# Substitutions in a minibinder against a Prevotella Spi protease inhibitor domain

A phenylalanine on one of the target's helices stands out at this site, its ring surrounded by binder side chains. The target is a Spi protease inhibitor domain-containing protein from Prevotella sp. 885, possibly a single domain of it, and the binder is a helical protein of 93 residues. All structures and binding effects here are computed rather than measured, and may be mistaken.

Target sequence: MVVSLFFRKFAAKIRLMQVSKKILNFVSENLGSAYSVSPIGEMDGDSCFSAYIKNEKTGFPVALVLDSNGKITDFEGFLALDVIASFKKN

Starting binder sequence: SEKPKSLEELVEKSLEIAKENGLEEEFKKLVKEFAEIYKGKDLEKIFEMYNPETVKELIEYAKKKIKEEGKAKYVIRALAAFAGRYLAYVANQ

A model of the two together, with the target as the first chain:
């Protein structure tokens, strides 16, 4: 019982921390190695990610949405901020 | 002041974009949902980035992006998130 609960909590934590390999490949191929990726949230089977350059204090992230079919859609500029906000529940 | 007018313009233009693309009811539903999420939040710093020039650029980009296949639902949600935050902000003043 205790061991099973531990594994369930551990597995759930690992899933929440993982970024899709499709997103990582997209970022590497289209944005470059300077970009880092953070998961933002999920809604209706779509997942949103923020791609940004670490330690850069100016500029906008690229918002990336991965749908249930594996299609990635990107958004830039001010609109990217609003896309990101729309996937945050807080 | 120029800032309140540009924020109101973005809300008005967001509704127009939704209407022109047959998404008015979805937009209004999402605006209400987002206004409730942001109720009581400190939003003033977020709105400091919105000025007439950046609002114009956002509107132009949104109009182009919404026409791309499969993009309309994300654009409408993003615009509704802005409009909902603005409504929540005004309600707290």
């Amino acid at each position: 019982m205790v061991v099973s609960l531990f594994f369930r909590k551990f597995a759930a934590k690992i899933r929440l921390m993982q970024v899709s390999k499709k997103i990582l490949n997209f970022v590497s191929e289209n944005l470059g190695s300077a970009y880092s990726v953070s998961p933002i949230g999920e809604m209706d089977g779509d997942s949103c990610f923020s791609a940004y350059i670490k330690n850069e204090k100016t500029g906008f992230p690229v918002a990336l949405v991965l749908d249930s079919n594996g299609k990635i859609t990107d958004f830039e500029g001010f609109l990217a901020l609003d896309v990101i906000a729309s996937f945050k529940k807080n | 002041s120029e800032k309140p007018k540009s924020l109101e313009e973005l809300v008005e233009k967001s509704l127009e974009i939704a209407k022109e693309n047959g998404l008015e009811e979805e937009f209004k539903k999402l605006v209400k949902e987002f206004a409730e999420i942001y109720k009581g939040k400190d939003l003033e710093k977020i709105f400091e980035m919105y000025n007439p020039e950046t609002v114009k650029e956002l509107i132009e980009y949104a109009k182009k992006k919404i026409k791309e296949e499969g993009k309309a639902k994300y654009v409408i949600r993003a615009l509704a998130a802005f409009a909902g935050r603005y409504l929540a902000y005004v309600a707290n003043q």

That phenylalanine is target F78. Its helix continues through L79, D82, V83 and S86, beside a strand bearing T73, D74 and F75. Each mutant is made from and compared with the incumbent, the best design so far. Substitutions always refer to the binder.

## F34Y

Binder F34, in helix 2, rests against target S86. The F34Y mutant will presumably bind on par with the incumbent, which is retained. The tyrosine keeps the packing and adds a hydrogen bond to the S86 backbone, while salt bridges form elsewhere. Such exposed polar contacts may only replace interactions with water.

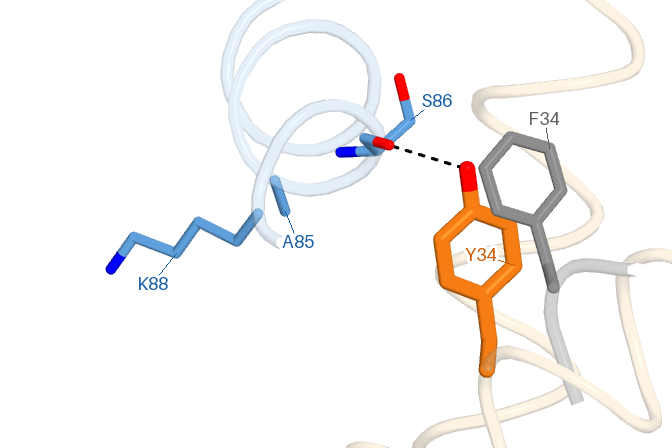
F34Y is shown near target A85, S86 and K88, with the old side chain gray, the new one orange and target residues blue. Throughout, dashed lines are the polar contacts of just the one model drawn; the text goes by what most predictions agree on, which may be fewer bonds.

## Y61L, R77D and A78V

Binder Y61, in helix 4, packs on target E76 and L79 and hydrogen-bonds to the E76 backbone. In helix 5, R77 touches target M43 and S86, and A78 touches target D82 and V83. The expectation is that this combination greatly weakens binding, and it is discarded. No reliable pose emerges. A lost aromatic ring, a new acid facing an acidic site and crowding by valine are all plausible causes.

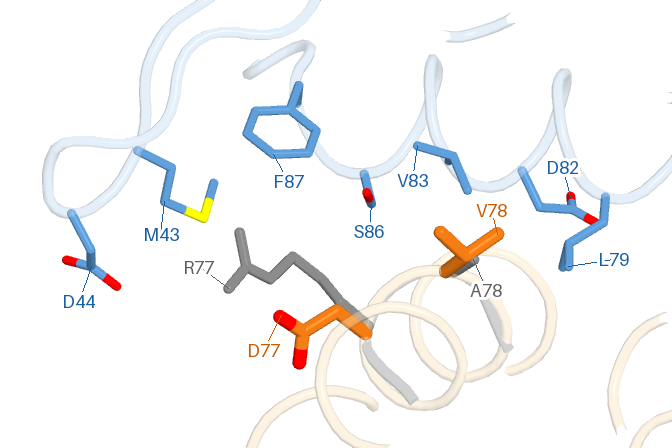
A78V and R77D are laid onto the earlier pose, near target M43, D44, D82, V83 and S86.

## Y50W

Binder Y50, in a loop, packs on target F78 and hydrogen-bonds to target D82. With Y50W, predicted binding suffers, so the tyrosine stays. Tryptophan only grazes D82 and loses the packing on F78, suggesting that the larger ring cannot settle into the same space.

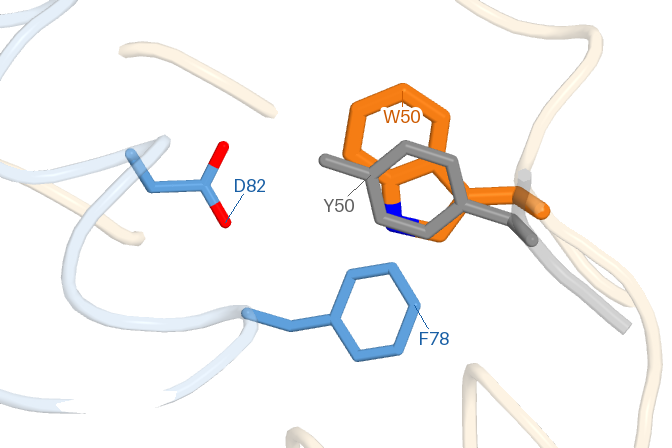
Y50W is shown with target F78 and D82.

## Y61W

Binder Y61 lies over target L79 and E76, hydrogen-bonding to the latter's backbone. Y61W likely disfavors complex formation strongly and is rejected. The binder has no dependable placement. Tryptophan is aromatic but broader and lacks the hydroxyl, so the position probably needs tyrosine's particular shape or reach.

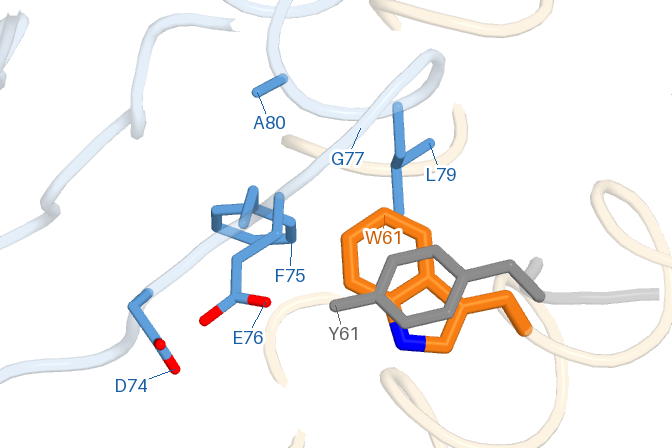
Y61W is shown with target F75, E76 and L79.

## F34D, T54I and R85Q

Binder F34 touches target S86, T54 in helix 4 touches target F78, and R85 in helix 5 forms a salt bridge with target D82. In a word, the predicted effect is neutral, and the incumbent stands. D34 pairs with target K89, I54 still packs on F78, and Q85 merely brushes target A85. Binder Y50 loses its hydrogen bond to D82. These contacts may be dispensable, or gains may offset losses.

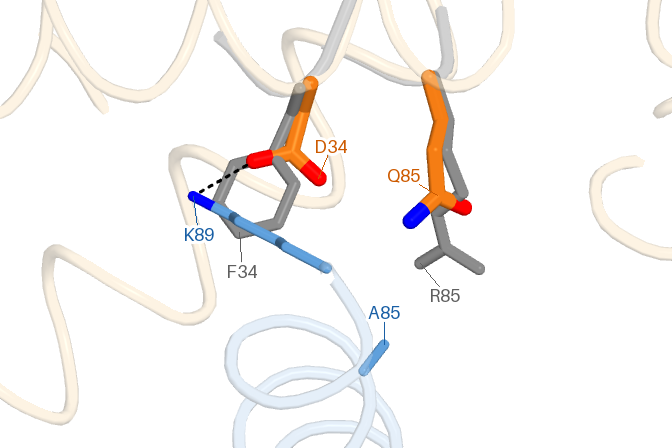
F34D and R85Q are shown near target A85 and K89, with the old binder laid onto the new pose.

## Y50L

Binder Y50 spans target F78 and D82. The Y50L mutant will presumably bind far more weakly than the incumbent and is dropped. No credible pose is found. Leucine is hydrophobic, but offers neither a flat ring for F78 nor a hydroxyl for D82.

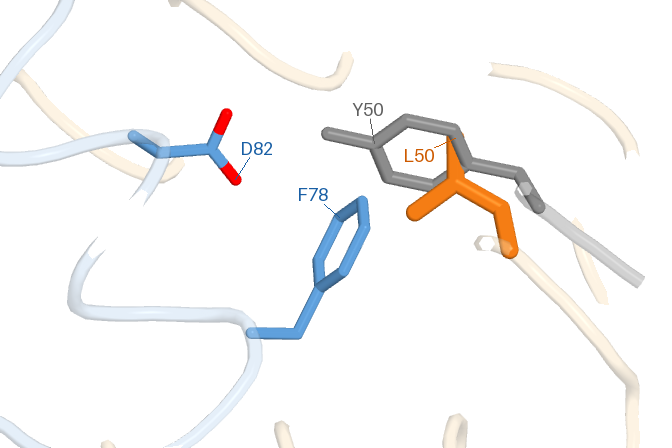
Y50L is shown with target F78 and D82.

## Y50P

The same binder tyrosine, in contact with target F78 and D82, becomes proline. The prediction is that Y50P sharply weakens binding, and it is not kept. The pose is again uncertain, and proline may distort the loop. All three replacements at this position fare worse than tyrosine, which points to the fit of its ring against F78.

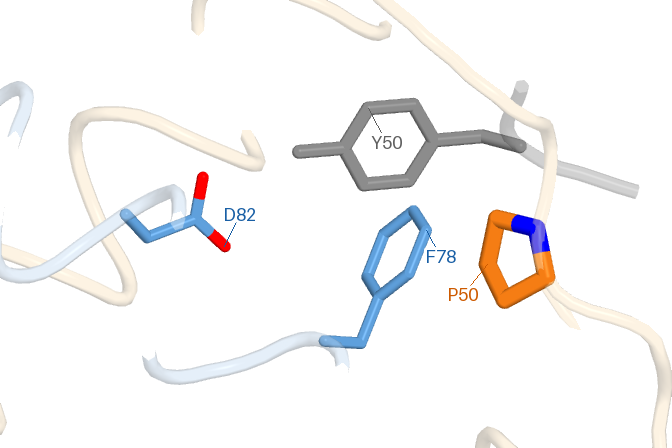
Y50P is shown with target F78 and D82.

## T54L, K71S and A78K

Binder T54 contacts target F78, the loop residue K71 contacts target T73, and A78 sits against target D82 and V83. With these substitutions, modelled binding suffers severely, leaving the incumbent in place. No trustworthy complex results. A long lysine may not fit where alanine meets the target helix, although the other two changes could contribute.

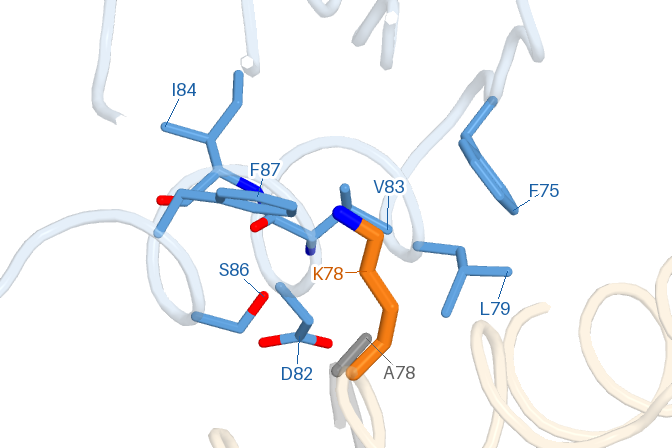
A78K is laid onto the earlier pose, near target L79, D82, V83 and S86.

## A78G

Binder A78 packs on target D82 and V83. A78G likely favors complex formation and becomes the incumbent. Glycine makes only glancing contact with D82, V83 and S86. Elsewhere, binder K71 and K73 gain salt bridges to target D67 and D44, respectively, while binder E69 approaches the like-charged target D74. Glycine usually destabilizes a helix, but removing the methyl group may let the two helices seat better. This would fit the poor predictions for the mutants containing valine or lysine here.

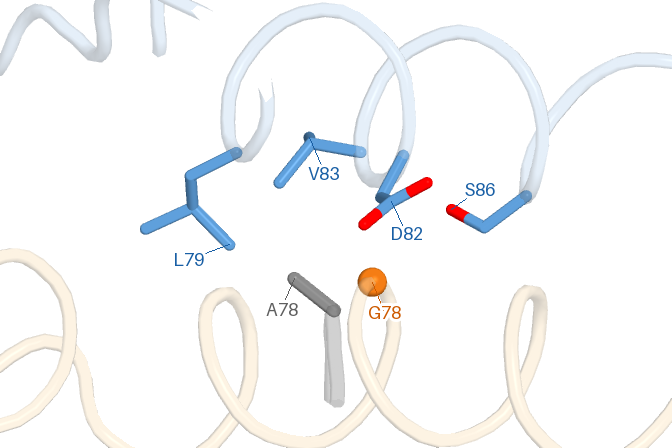
A78G is shown with target L79, D82, V83 and S86.

## P4K, Y61E and K71L

Binder P4, in helix 1, has no consistent target contact. Y61 engages target E76 and L79, and binder K71 pairs with target D67 and touches T73. The predicted outcome, in a word, is worse, and the set is rejected. K4 stays off the interface, E61 touches only L79, and L71 moves onto target F75. Binder Y74 loses a hydrogen bond to the target M43 backbone, and binder V75 leaves L79. Trading a ring for an acid and removing a lysine may both be costly on this acidic surface.

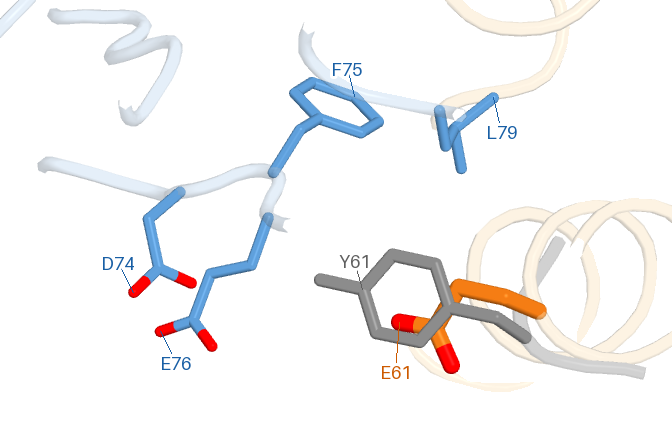
Y61E is shown with target D74, F75, E76 and L79.

## F34Y with G78 present

Binder F34 still rests on target S86. In this background, F34Y will presumably bind about as well as the incumbent, and is not adopted. The hydrogen bond to the S86 backbone reappears, again suggesting that it adds little.

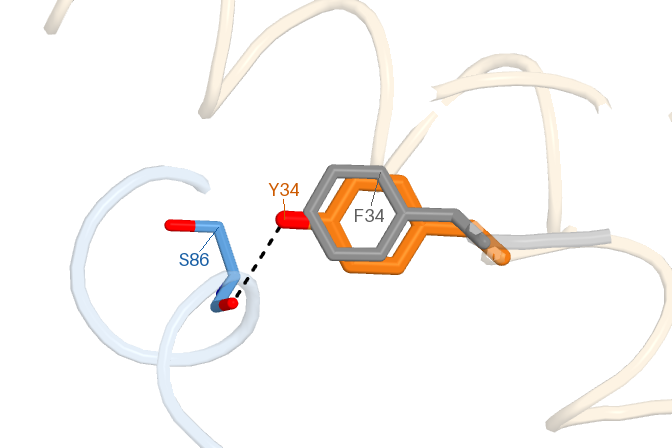
F34Y is shown with target S86.

## M49S

Binder M49, in the loop beside Y50, packs on target F78. The expectation is that M49S leaves binding essentially unchanged, so methionine remains. Serine still touches F78, and binder I37 and R77 both approach target K89, the arginine bringing a like charge. Position 49 appears not to need a long hydrophobic side chain.

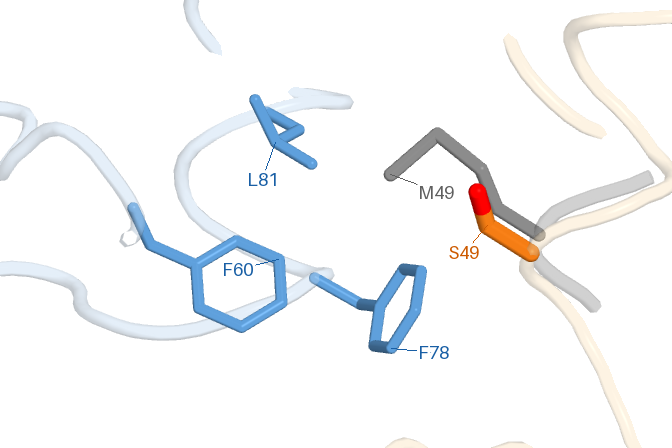
M49S is shown with target F60, F78 and L81.

## L58Y, F82K and R85M

Binder L58, in helix 4, packs on target F78 and L79. In helix 5, F82 grazes target D82, and R85 now only skims target D82 and A85. With this set, predicted binding improves, and all three substitutions are carried forward.

Y58 keeps the leucine's contacts and also packs on and hydrogen-bonds to D82. Binder K82 forms a salt bridge with the same aspartate, while M85 remains marginal. Binder Y50 gives up its hydrogen bond to D82, and binder E69 leaves target D74 to pair with target K71. Better polar partners for D82 plausibly explain the gain, though no single substitution can be credited.

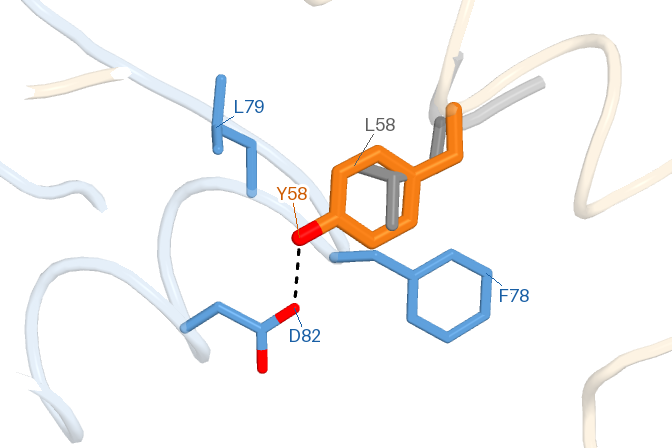
L58Y is shown with target F78, L79 and D82.

## R77N, A81L and K82N

Binder R77 hydrogen-bonds to target S86 and packs on S86 and F87, near the like-charged K89. Binder A81 touches S86, and K82 pairs with target D82. The combination likely leaves complex formation unaffected and is not retained. N77 barely reaches target M43 and S86, L81 spreads over D82, A85 and S86, and N82 hydrogen-bonds to D82. Binder K71 gains a salt bridge to target D46. Added packing and relief of repulsion may compensate for the lost contacts.

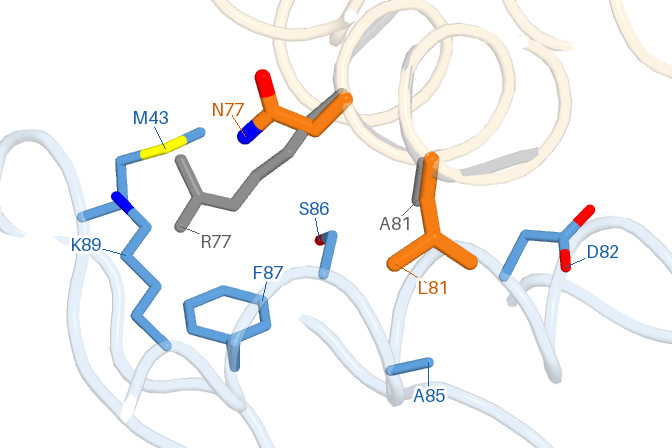
R77N and A81L are shown with target M43, D82, A85, S86, F87 and K89.

## N51D, T54G and Y61K

Binder N51, in a loop, makes no lasting target contact, whereas T54 touches target F78 and Y61 covers target E76 and L79. One word describes the predicted result: worse. The incumbent is kept. None of the new residues holds a steady contact, and binder V75 loses its packing on target F75 and L79. The hydrophobic center probably loosens, through the change at 54, at 61 or both.

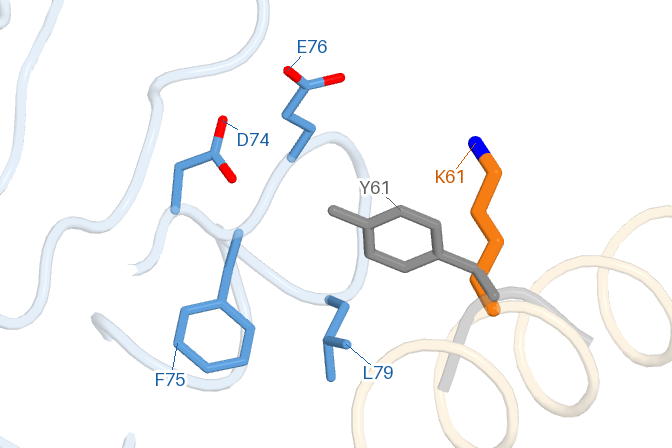
Y61K is shown with target D74, F75, E76 and L79.

## V75E

Binder V75, in helix 5, packs on target F75 and L79. The V75E mutant will presumably bind much more weakly than the incumbent and is discarded. It has no well-defined pose. Burying a carboxylate against these hydrophobic residues would probably strip it of water without supplying a partner.

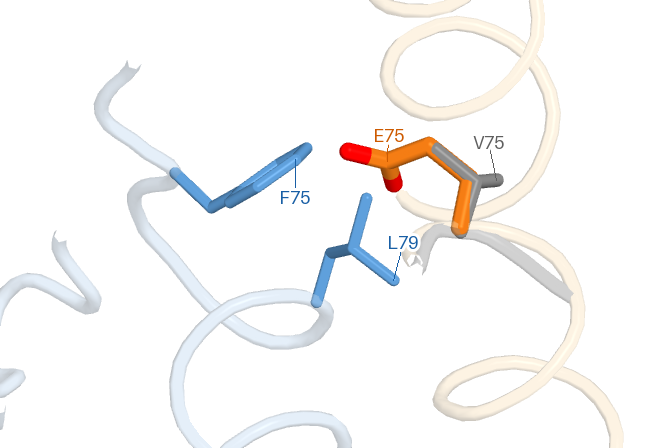
V75E is laid onto the earlier pose, with target F75 and L79.

## Y61W, E69V and K73E

Binder Y61 contacts target E76 and L79. Binder E69 pairs with target K71 and touches T73, while binder K73 pairs with target D44 and touches M43. The prediction is that these substitutions greatly weaken binding, and they are rejected. No convincing pose remains. Y61W alone had a similar effect earlier, so the cost of disrupting the salt bridges cannot be judged.

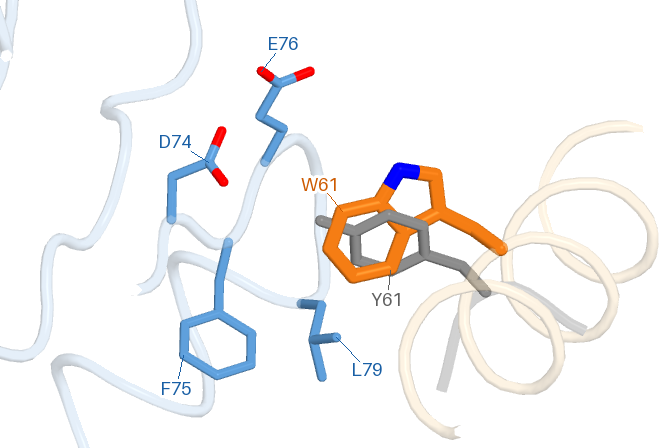
Y61W is shown with target D74, F75, E76 and L79.

## The final design and the site's preferences

The best design carries L58Y, A78G, F82K and R85M. It is predicted to bind far better than the starting design, and its interface is modelled with confidence.

Final binder sequence: SEKPKSLEELVEKSLEIAKENGLEEEFKKLVKEFAEIYKGKDLEKIFEMYNPETVKEYIEYAKKKIKEEGKAKYVIRGLAAKAGMYLAYVANQ

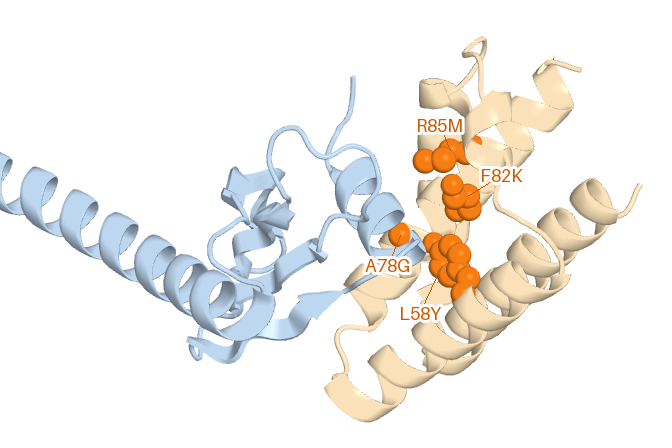
The final complex is shown with the target pale blue, the binder pale orange and side chains that differ from the start as orange spheres.

The predictions favor close packing on target F75, F78 and L79, with tyrosine at binder positions 50 and 61, a hydrophobic residue such as valine at 75, and glycine at 78 against the target helix. Binder Y74 packs broadly on target M43, C48, V65, F75 and F87, although its importance is untested.

Target D82 appears to suit hydrogen-bond donors, here binder Y58 and K82, with asparagine at 82 tolerated in one combination. Binder K65, K71 and K73 complement target D74, D67 and D44, but their individual contributions are unknown. Positions 34 and 49 are permissive.

The predictions argue against replacing Y50 or Y61, even with tryptophan, against an acid at 75, and probably against bulk at 78. At this site, a close fit at the center appears to matter more than an extra hydrogen bond at the edge.